# Designing a minibinder against an Lsr2 family protein

The target is an Lsr2 family protein from Actinomycetes, possibly a single domain of it: MATRTVLIDDLDDSITDDVETITFSVGKHNYSVDLGADNREKFYNALDPFIKVAVSGNNPSSTLKREAVPAKEIRAWAKQQPEKISSLVKSDRGAVPKAVIAAYNEANGTKY

The starting design is a helical minibinder of 84 residues: SKSPEEEALDIALDIYNDYKNDPDMLDEAEDYDFENNEDEVEQFLEQLAKEQAPPEVRPILIAVLRAIIPLLKELLRRWRRRRQ

Predicted structure:
Amino acid sequence: MATRTVLIDDLDDSITDDVETITFSVGKHNYSVDLGADNREKFYNALDPFIKVAVSGNNPSSTLKREAVPAKEIRAWAKQQPEKISSLVKSDRGAVPKAVIAAYNEANGTKY
Amino acid sequence: SKSPEEEALDIALDIYNDYKNDPDMLDEAEDYDFENNEDEVEQFLEQLAKEQAPPEVRPILIAVLRAIIPLLKELLRRWRRRRQ
């Protein structure tokens, strides 16, 4: 016997037809919601004025895209700082803690 | 010679093993919100790619590392338990 998964609209549980999962982000958070066709349209229409003025991640003008973090440079800098910052750096490689990146940005006028 | 795809896979495996075997790297990675913040995930991946790969390999490496994010999250969950 085959198993079938039926998506139900998360805003109206009577809607089980043409339901799709929509993923989106708000600030630092990612969300997922199942919406039927009408509620998907309402969702996109509500966002449309903001999307029209937003910078797209795939936009060629994304020259404003965040520059990649120079991990080695930030680690070296952090080790010369007071214990509040220097104690956050425990490794010589890998991704630098965000708190250390933020401190570096403030002290050095960068936007990583 | 090694293709960019083969090089990216080799580097990704090395990075995964580095995190698996180094509690200090795991401690530093805990600052990142892999569950709910795509910008933080992207920043995490871009740092690794810049540090470990030449420019032509970086986009492929980011894609590979993104695919194994669930494995890295599992390492972090296990590390969290050990520290208690």

The starting site centers on the target loop from Lys90 to Pro97 and the adjoining Lys98, which offer positive charges and exposed backbone. The binder meets them with acidic side chains and the rings of Tyr19, Tyr32 and Phe44, while its third helix also reaches target Val69.

All structures and substitution effects here are computed from a model of the complex, not measured. Each trial modifies the incumbent, the best design so far, and is compared with it.

## Trial 1: E28M/D39E/F44V

What does E28M/D39E/F44V do to the starting design?

Prediction: It is strongly disfavored by the calculation, and no reliable pose emerges. Binder Glu28, in helix 2, pairs with target Arg75 and hydrogen-bonds to the backbone of Lys90 and Ser91, roles that methionine suits poorly. In helix 3, valine shrinks the side chain resting on target Ala95, while binder Asp39 has no steady contact. The three effects cannot be separated, and the starting design stays.

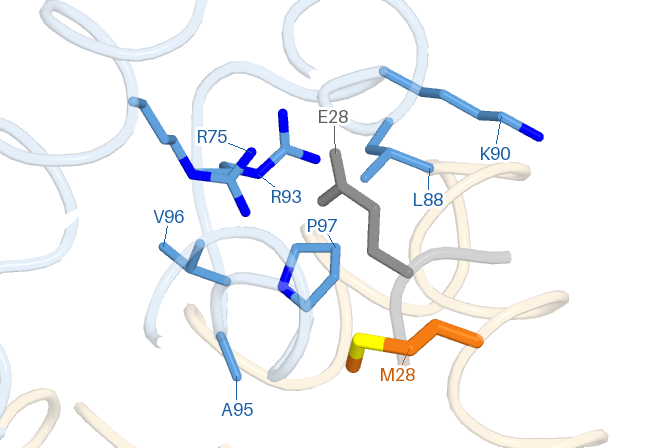
E28M is overlaid on the earlier pose, with the old side chain gray, the new one orange and target residues including Arg75, Lys90 and Pro97 blue. These views use one predicted model apiece and draw its polar contacts as dashes; only those that persist from model to model count as bonds in the text.

## Trial 2: D24N/D27A/K50Y

How does the binder fare with D24N/D27A/K50Y?

Prediction: These substitutions are predicted to improve binding and are carried forward. In helix 2, Asn24 gives up contact with target Ser91 but gains a hydrogen bond to the Lys90 backbone. Binder Ala27 still touches that lysine without the old salt bridge, which suggests that this charge pair is dispensable. Binder position 50 only grazes the target before and after. No single substitution can take the credit.

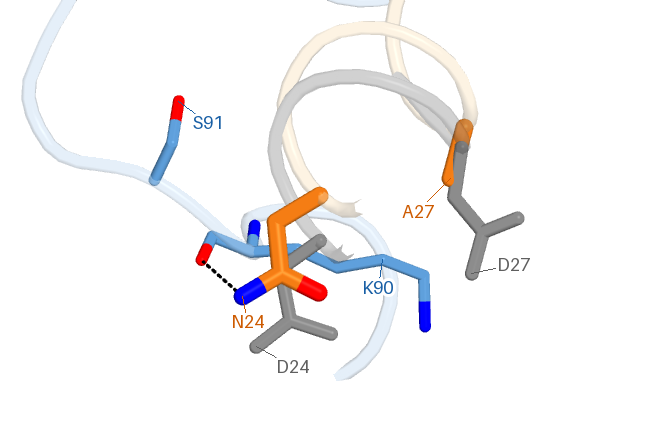
D24N and D27A appear beside target Lys90 and Ser91.

## Trial 3: Y32F/F44I/E51L

What follows from Y32F/F44I/E51L?

Prediction: Binding is predicted to diminish sharply, with no dependable pose, so the incumbent stands. Binder Tyr32, in a loop, lies along target Ala95 to Lys98 and hydrogen-bonds to the Val96 backbone; phenylalanine lacks its hydroxyl. Leucine likewise cannot make binder Glu51's bond to the target Gly94 backbone, and isoleucine replaces the ring on Ala95. Any of these losses could matter.

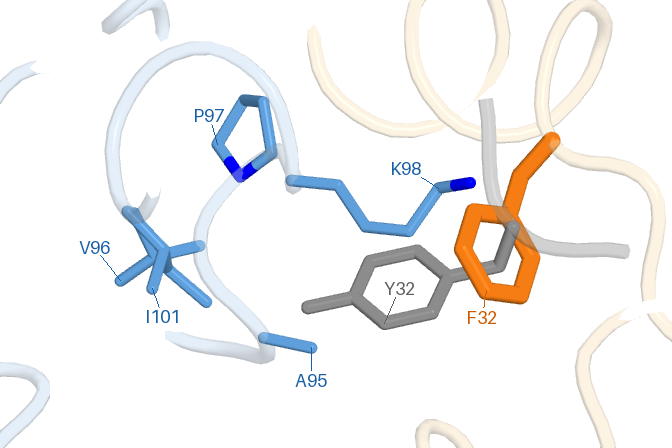
Y32F is laid onto the earlier pose near target Ala95, Val96, Pro97 and Lys98.

## Trial 4: E28D

What happens when E28D shortens an acidic side chain in helix 2?

Prediction: E28D is predicted to boost binding and joins the incumbent. Binder Asp28 loses the salt bridge to target Arg75 but keeps the hydrogen bonds to the Lys90 and Ser91 backbone, and now touches Val89. The pose shifts, costing binder Asn24 and Glu51 their bonds to the target backbone. The shorter acid may seat the loop better, though the contacts alone do not explain the gain.

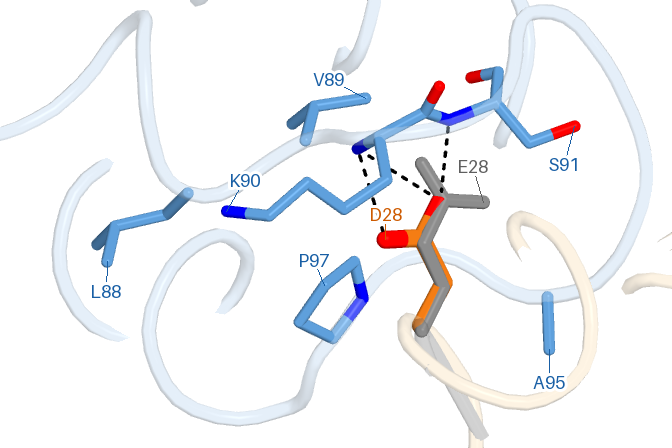
E28D is shown in the new pose with target Val89, Lys90, Ser91 and Pro97.

## Trial 5: Q43F/E56A/W79F

How does Q43F/E56A/W79F compare with the incumbent?

Prediction: The calculation favors it, and all three substitutions are kept. In helix 3, Gln43 touches only target Val69, whereas Phe43 nestles among Arg66, Val69, Ile101 and Tyr112, a largely nonpolar patch suited to a ring. Binder Asp39 gains a salt bridge to target Arg66, and binder Glu46 reaches target Leu64 and the Lys65 backbone. The two helix 4 positions make no steady contact, so Phe43 is the likeliest contributor, although it is not tested alone.

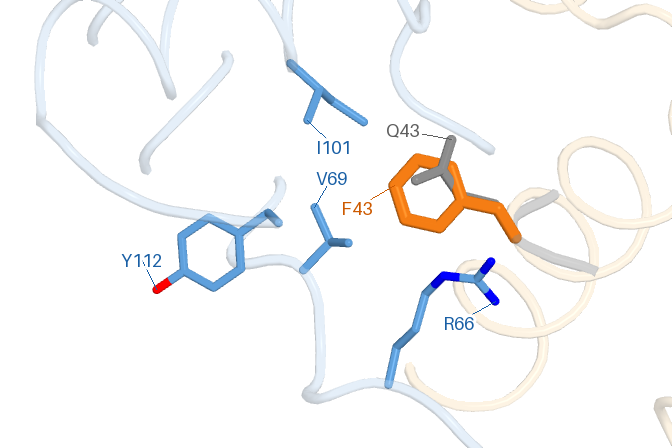
Q43F is shown in the new pose among target Arg66, Val69, Ile101 and Tyr112.

## Trial 6: A27L/Y32F/F43R

What is the effect of A27L/Y32F/F43R?

Prediction: This set is predicted to impair binding severely, leaves the pose uncertain and is dropped. Arginine at binder position 43 would put positive charge beside target Arg66, and Phe32 again lacks the hydroxyl for the target Val96 backbone. Binder Leu27 adds bulk next to target Lys90. Each is a plausible cause.

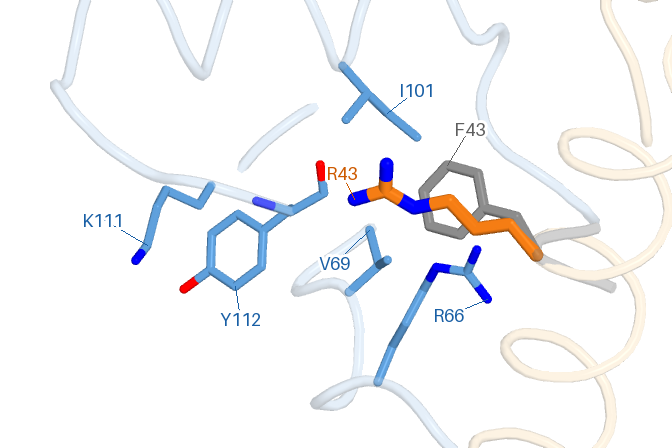
F43R is laid onto the earlier pose near target Arg66, Val69, Ile101 and Tyr112.

## Trial 7: F44Q

What does F44Q do by itself?

Prediction: It is heavily disfavored by the calculation, which finds no convincing pose, and Phe44 stays. This binder ring touches only target Ala95, yet a polar amide cannot stand in for it. It may also support the binder's own core beneath the interface, so a short contact list need not mean a minor role.

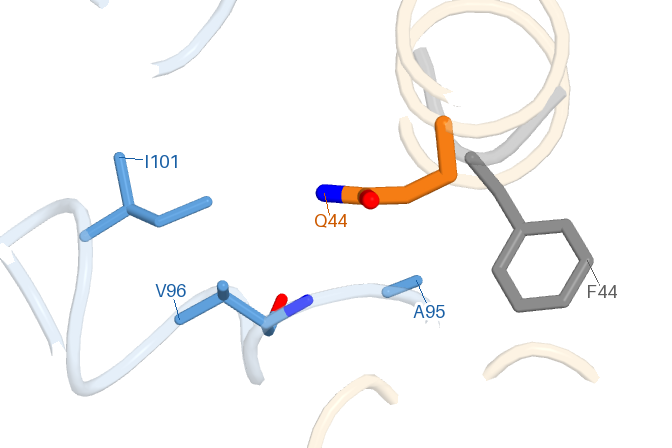
F44Q is overlaid on the earlier pose beside target Ala95, Val96 and Ile101.

## Trial 8: D22E/E42F/L48A

Where does D22E/E42F/L48A leave the design?

Prediction: The variant is predicted to diminish binding greatly and is set aside. Binder Glu22 preserves the salt bridge to target Arg93. In helix 3, however, Phe42 trades a salt bridge with target Lys65 for glancing contacts, and Ala48 no longer reaches target Gly94. The pose shifts and loosens around target Leu64 to Arg66, making the helix 3 changes the likelier causes.

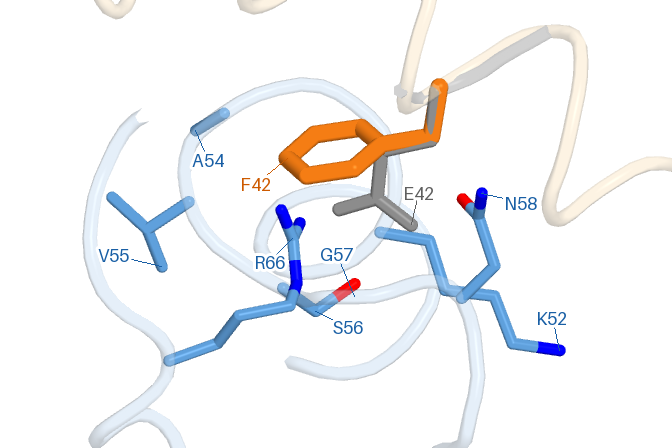
E42F is shown in the new pose near target Ala54, Val55, Ser56 and Arg66.

## Trial 9: F44V/E46R/R66M

How does the interface respond to F44V/E46R/R66M?

Prediction: The combination is disfavored by the calculation, and the incumbent remains. In helix 3, Glu46 pairs with target Arg66; its replacement keeps a hydrogen bond to that residue's backbone but brings like charges together. The binder's own position 66 has no steady contact. Binder Val44 still touches target Ala95, so losing that ring does not always abolish the pose.

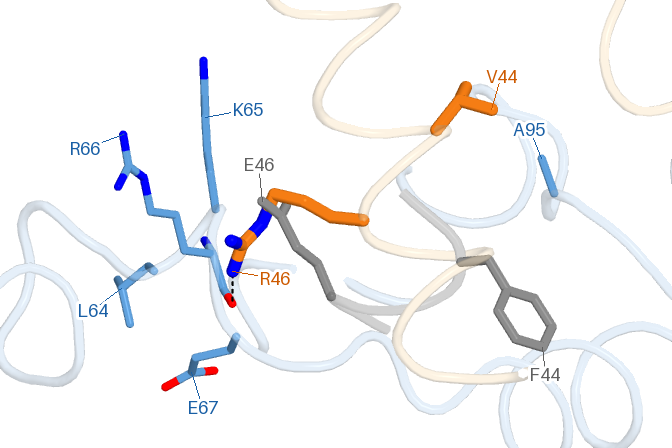
E46R and F44V appear with target Leu64, Lys65, Arg66 and Ala95.

## Trial 10: D22K/Y32I/E40D

What comes of D22K/Y32I/E40D?

Prediction: These substitutions are predicted to impair binding markedly, and none is kept. Binder Lys22 turns a salt bridge with target Arg93 into a likely repulsion. Binder Ile32 touches only target Lys98, losing the Val96 backbone bond and the rest of tyrosine's packing. The pose shifts, though binder Asp40 maintains the salt bridge to target Lys98 and seems the mildest change.

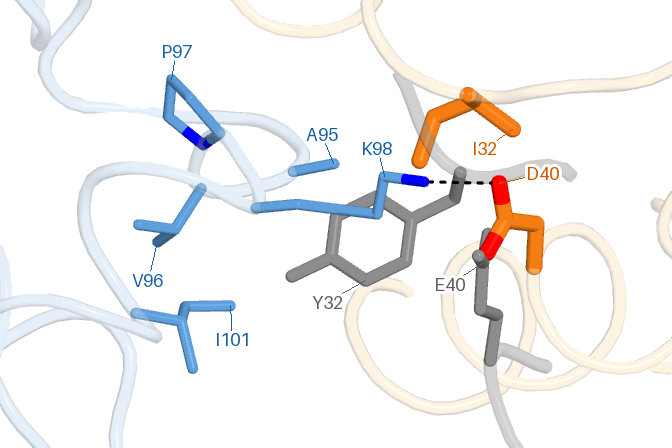
Y32I and E40D are drawn with target Ala95, Val96, Pro97 and Lys98.

## Trial 11: D28E/Y50E/A67P

Which way does D28E/Y50E/A67P move the design?

Prediction: Binding is predicted to diminish, so the incumbent holds. Binder Glu28 regains target Arg75 in a shifted pose, but trial 4 favors aspartate here. Binder Tyr50 by now lies against target Leu64, Glu67 and Ala68 and bonds to the Arg66 backbone; glutamate keeps only the Ala68 contact. Binder Pro67 has no steady target contact but could distort helix 4.

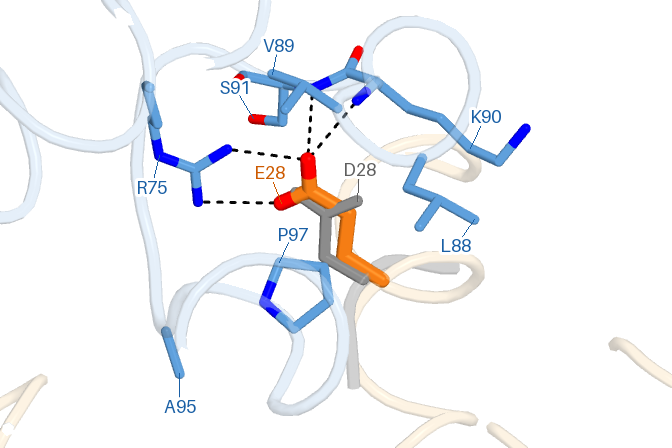
D28E appears with target Arg75, Lys90, Ser91 and Pro97.

## Trial 12: E46Y

What happens when E46Y exchanges an acid for a ring?

Prediction: The calculation disfavors E46Y, and Glu46 is retained. Binder Tyr46 still touches target Leu64 and bonds to the Lys65 backbone, but loses both the salt bridge and the backbone bond to Arg66. Binder Glu42 picks up a salt bridge to that arginine, apparently without making up the difference.

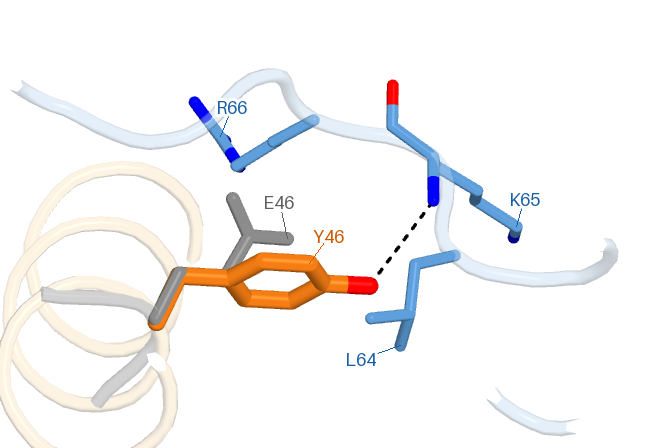
E46Y is shown in the new pose beside target Leu64, Lys65 and Arg66.

## Trial 13: E42L

How does E42L fare alone?

Prediction: It is predicted to impair binding and is not adopted. Binder Glu42 forms a salt bridge with target Lys65, whereas leucine finds no lasting partner. The pose shifts, and binder Asp39 and Phe43 lose contacts with target Arg66. The acid probably helps hold this basic loop against helix 3.

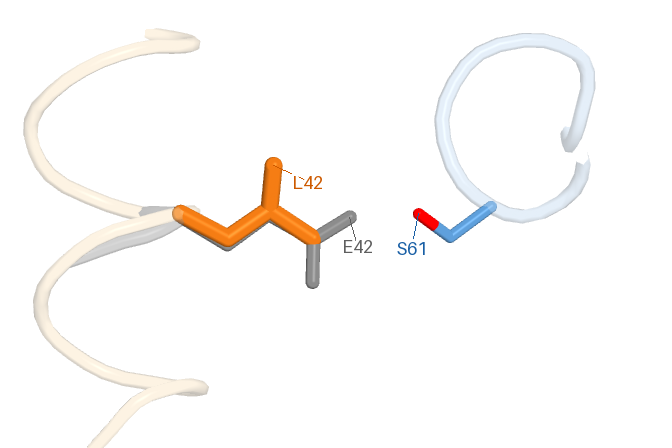
E42L is shown in the new pose with target Ser61.

## Trial 14: Y32H/Y50F/P59V

What results from Y32H/Y50F/P59V?

Prediction: The set is strongly disfavored by the calculation and discarded. Binder His32 keeps the bond to the target Val96 backbone but packs only against Lys98. Binder Phe50, lacking a hydroxyl, loses the target Arg66 backbone bond and touches only Ala68. In helix 4, Val59 loses proline's contact with target Ser62. Both tyrosines may need ring and hydroxyl together, though neither is isolated here.

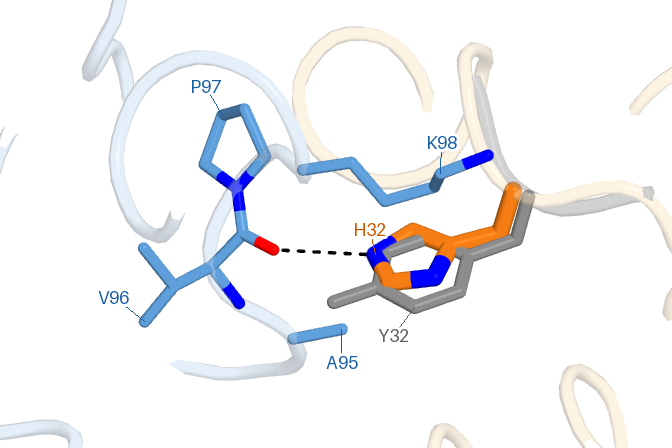
Y32H is shown in the new pose along target Ala95, Val96, Pro97 and Lys98.

## Trial 15: Y19D/D31N/P59L

What should be expected of Y19D/D31N/P59L?

Prediction: Binding is predicted to diminish steeply, with no trustworthy pose, and the incumbent is unchanged. Aspartate is probably too short to copy Tyr19's bond from helix 1 to the target Ala95 backbone. Binder Asp31 bonds to the backbone of target Lys98 and Ala99 at the start of a helix, where a negative charge generally suits better than an amide. Binder Pro59, beside target Ser62, also changes, leaving the cause unresolved.

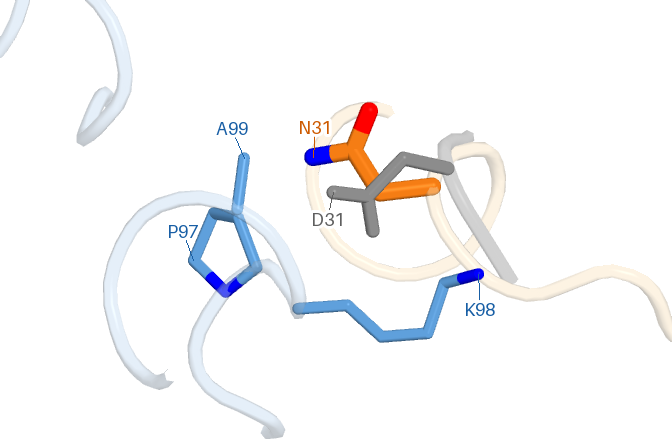
D31N is laid onto the earlier pose near target Pro97, Lys98 and Ala99.

## Trial 16: E46D/A63V/A67V

How does E46D/A63V/A67V compare?

Prediction: It is predicted to impair binding greatly, and the incumbent stays. Binder Asp46 keeps the salt bridge to target Arg66 but loses glutamate's packing and backbone bonds, suggesting that reach matters alongside charge. Binder Asp39 and Tyr50 also lose contacts with that loop. In helix 4, Val63 newly touches target Val55 and binder Val67 has no steady partner; their bulk may contribute.

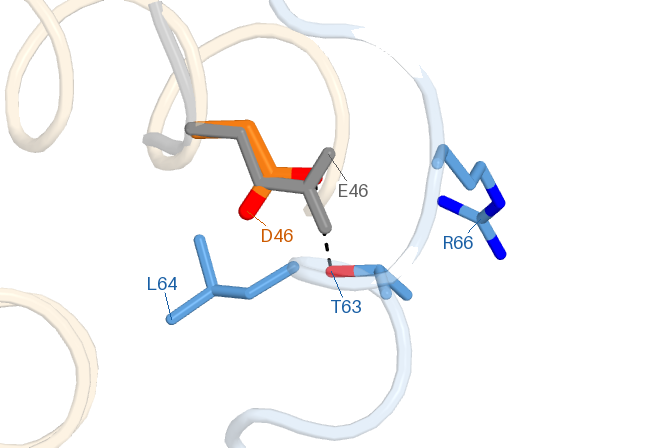
E46D is shown in the new pose with target Thr63, Leu64 and Arg66.

## The resulting design and what the target wants

The best design comes from trial 5 and carries D24N/D27A/E28D/Q43F/K50Y/E56A/W79F. It has a confidently modelled interface and is strongly favored over the start by the calculation.

Its sequence is: SKSPEEEALDIALDIYNDYKNDPNMLADAEDYDFENNEDEVEFFLEQLAYEQAPPAVRPILIAVLRAIIPLLKELLRRFRRRRQ

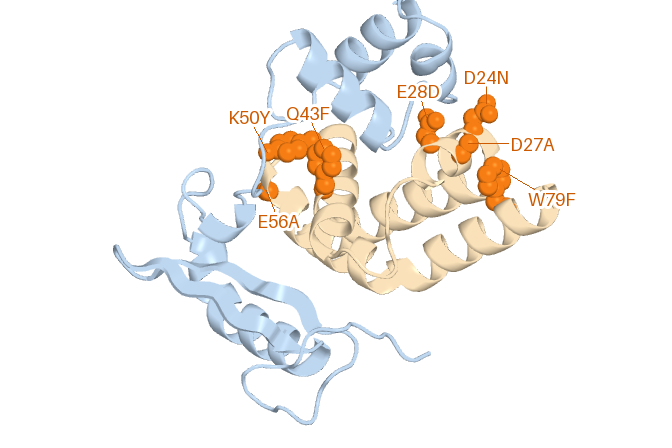
The whole final complex shows the target in pale blue and the binder in pale orange, with side chains that differ from the start as orange spheres.

The predictions favor a binder that combines acids with rings and hydrogen-bonds to the exposed backbone of two target loops. Along target Lys90 to Ala99, they favor aspartates at binder positions 28 and 31, tyrosines at 19 and 32, and phenylalanine at 44. Binder Asp18 and Asp22 pair with target Arg93, and binder Glu40 with target Lys98, while positions 24 and 27 can be neutral.

Along target Leu64 to Val69, they favor glutamates at binder positions 42 and 46, tyrosine at 50, and a phenylalanine at 43 that also reaches target Ile101 and Tyr112. The evidence is cleanest for binder Asp28, Glu42, Phe44 and Glu46, each tested by a single substitution; the rest is inferred from contacts and combined changes.

The predictions argue against placing positive charges beside target Arg66 or Arg93, putting a polar amide at binder position 44, or trading the acids at 42 and 46 for hydrophobic side chains. They also suggest judging an acid by its fit to the target backbone as well as by its salt bridges: the shorter one is favored at position 28, and apparently the longer one at 46.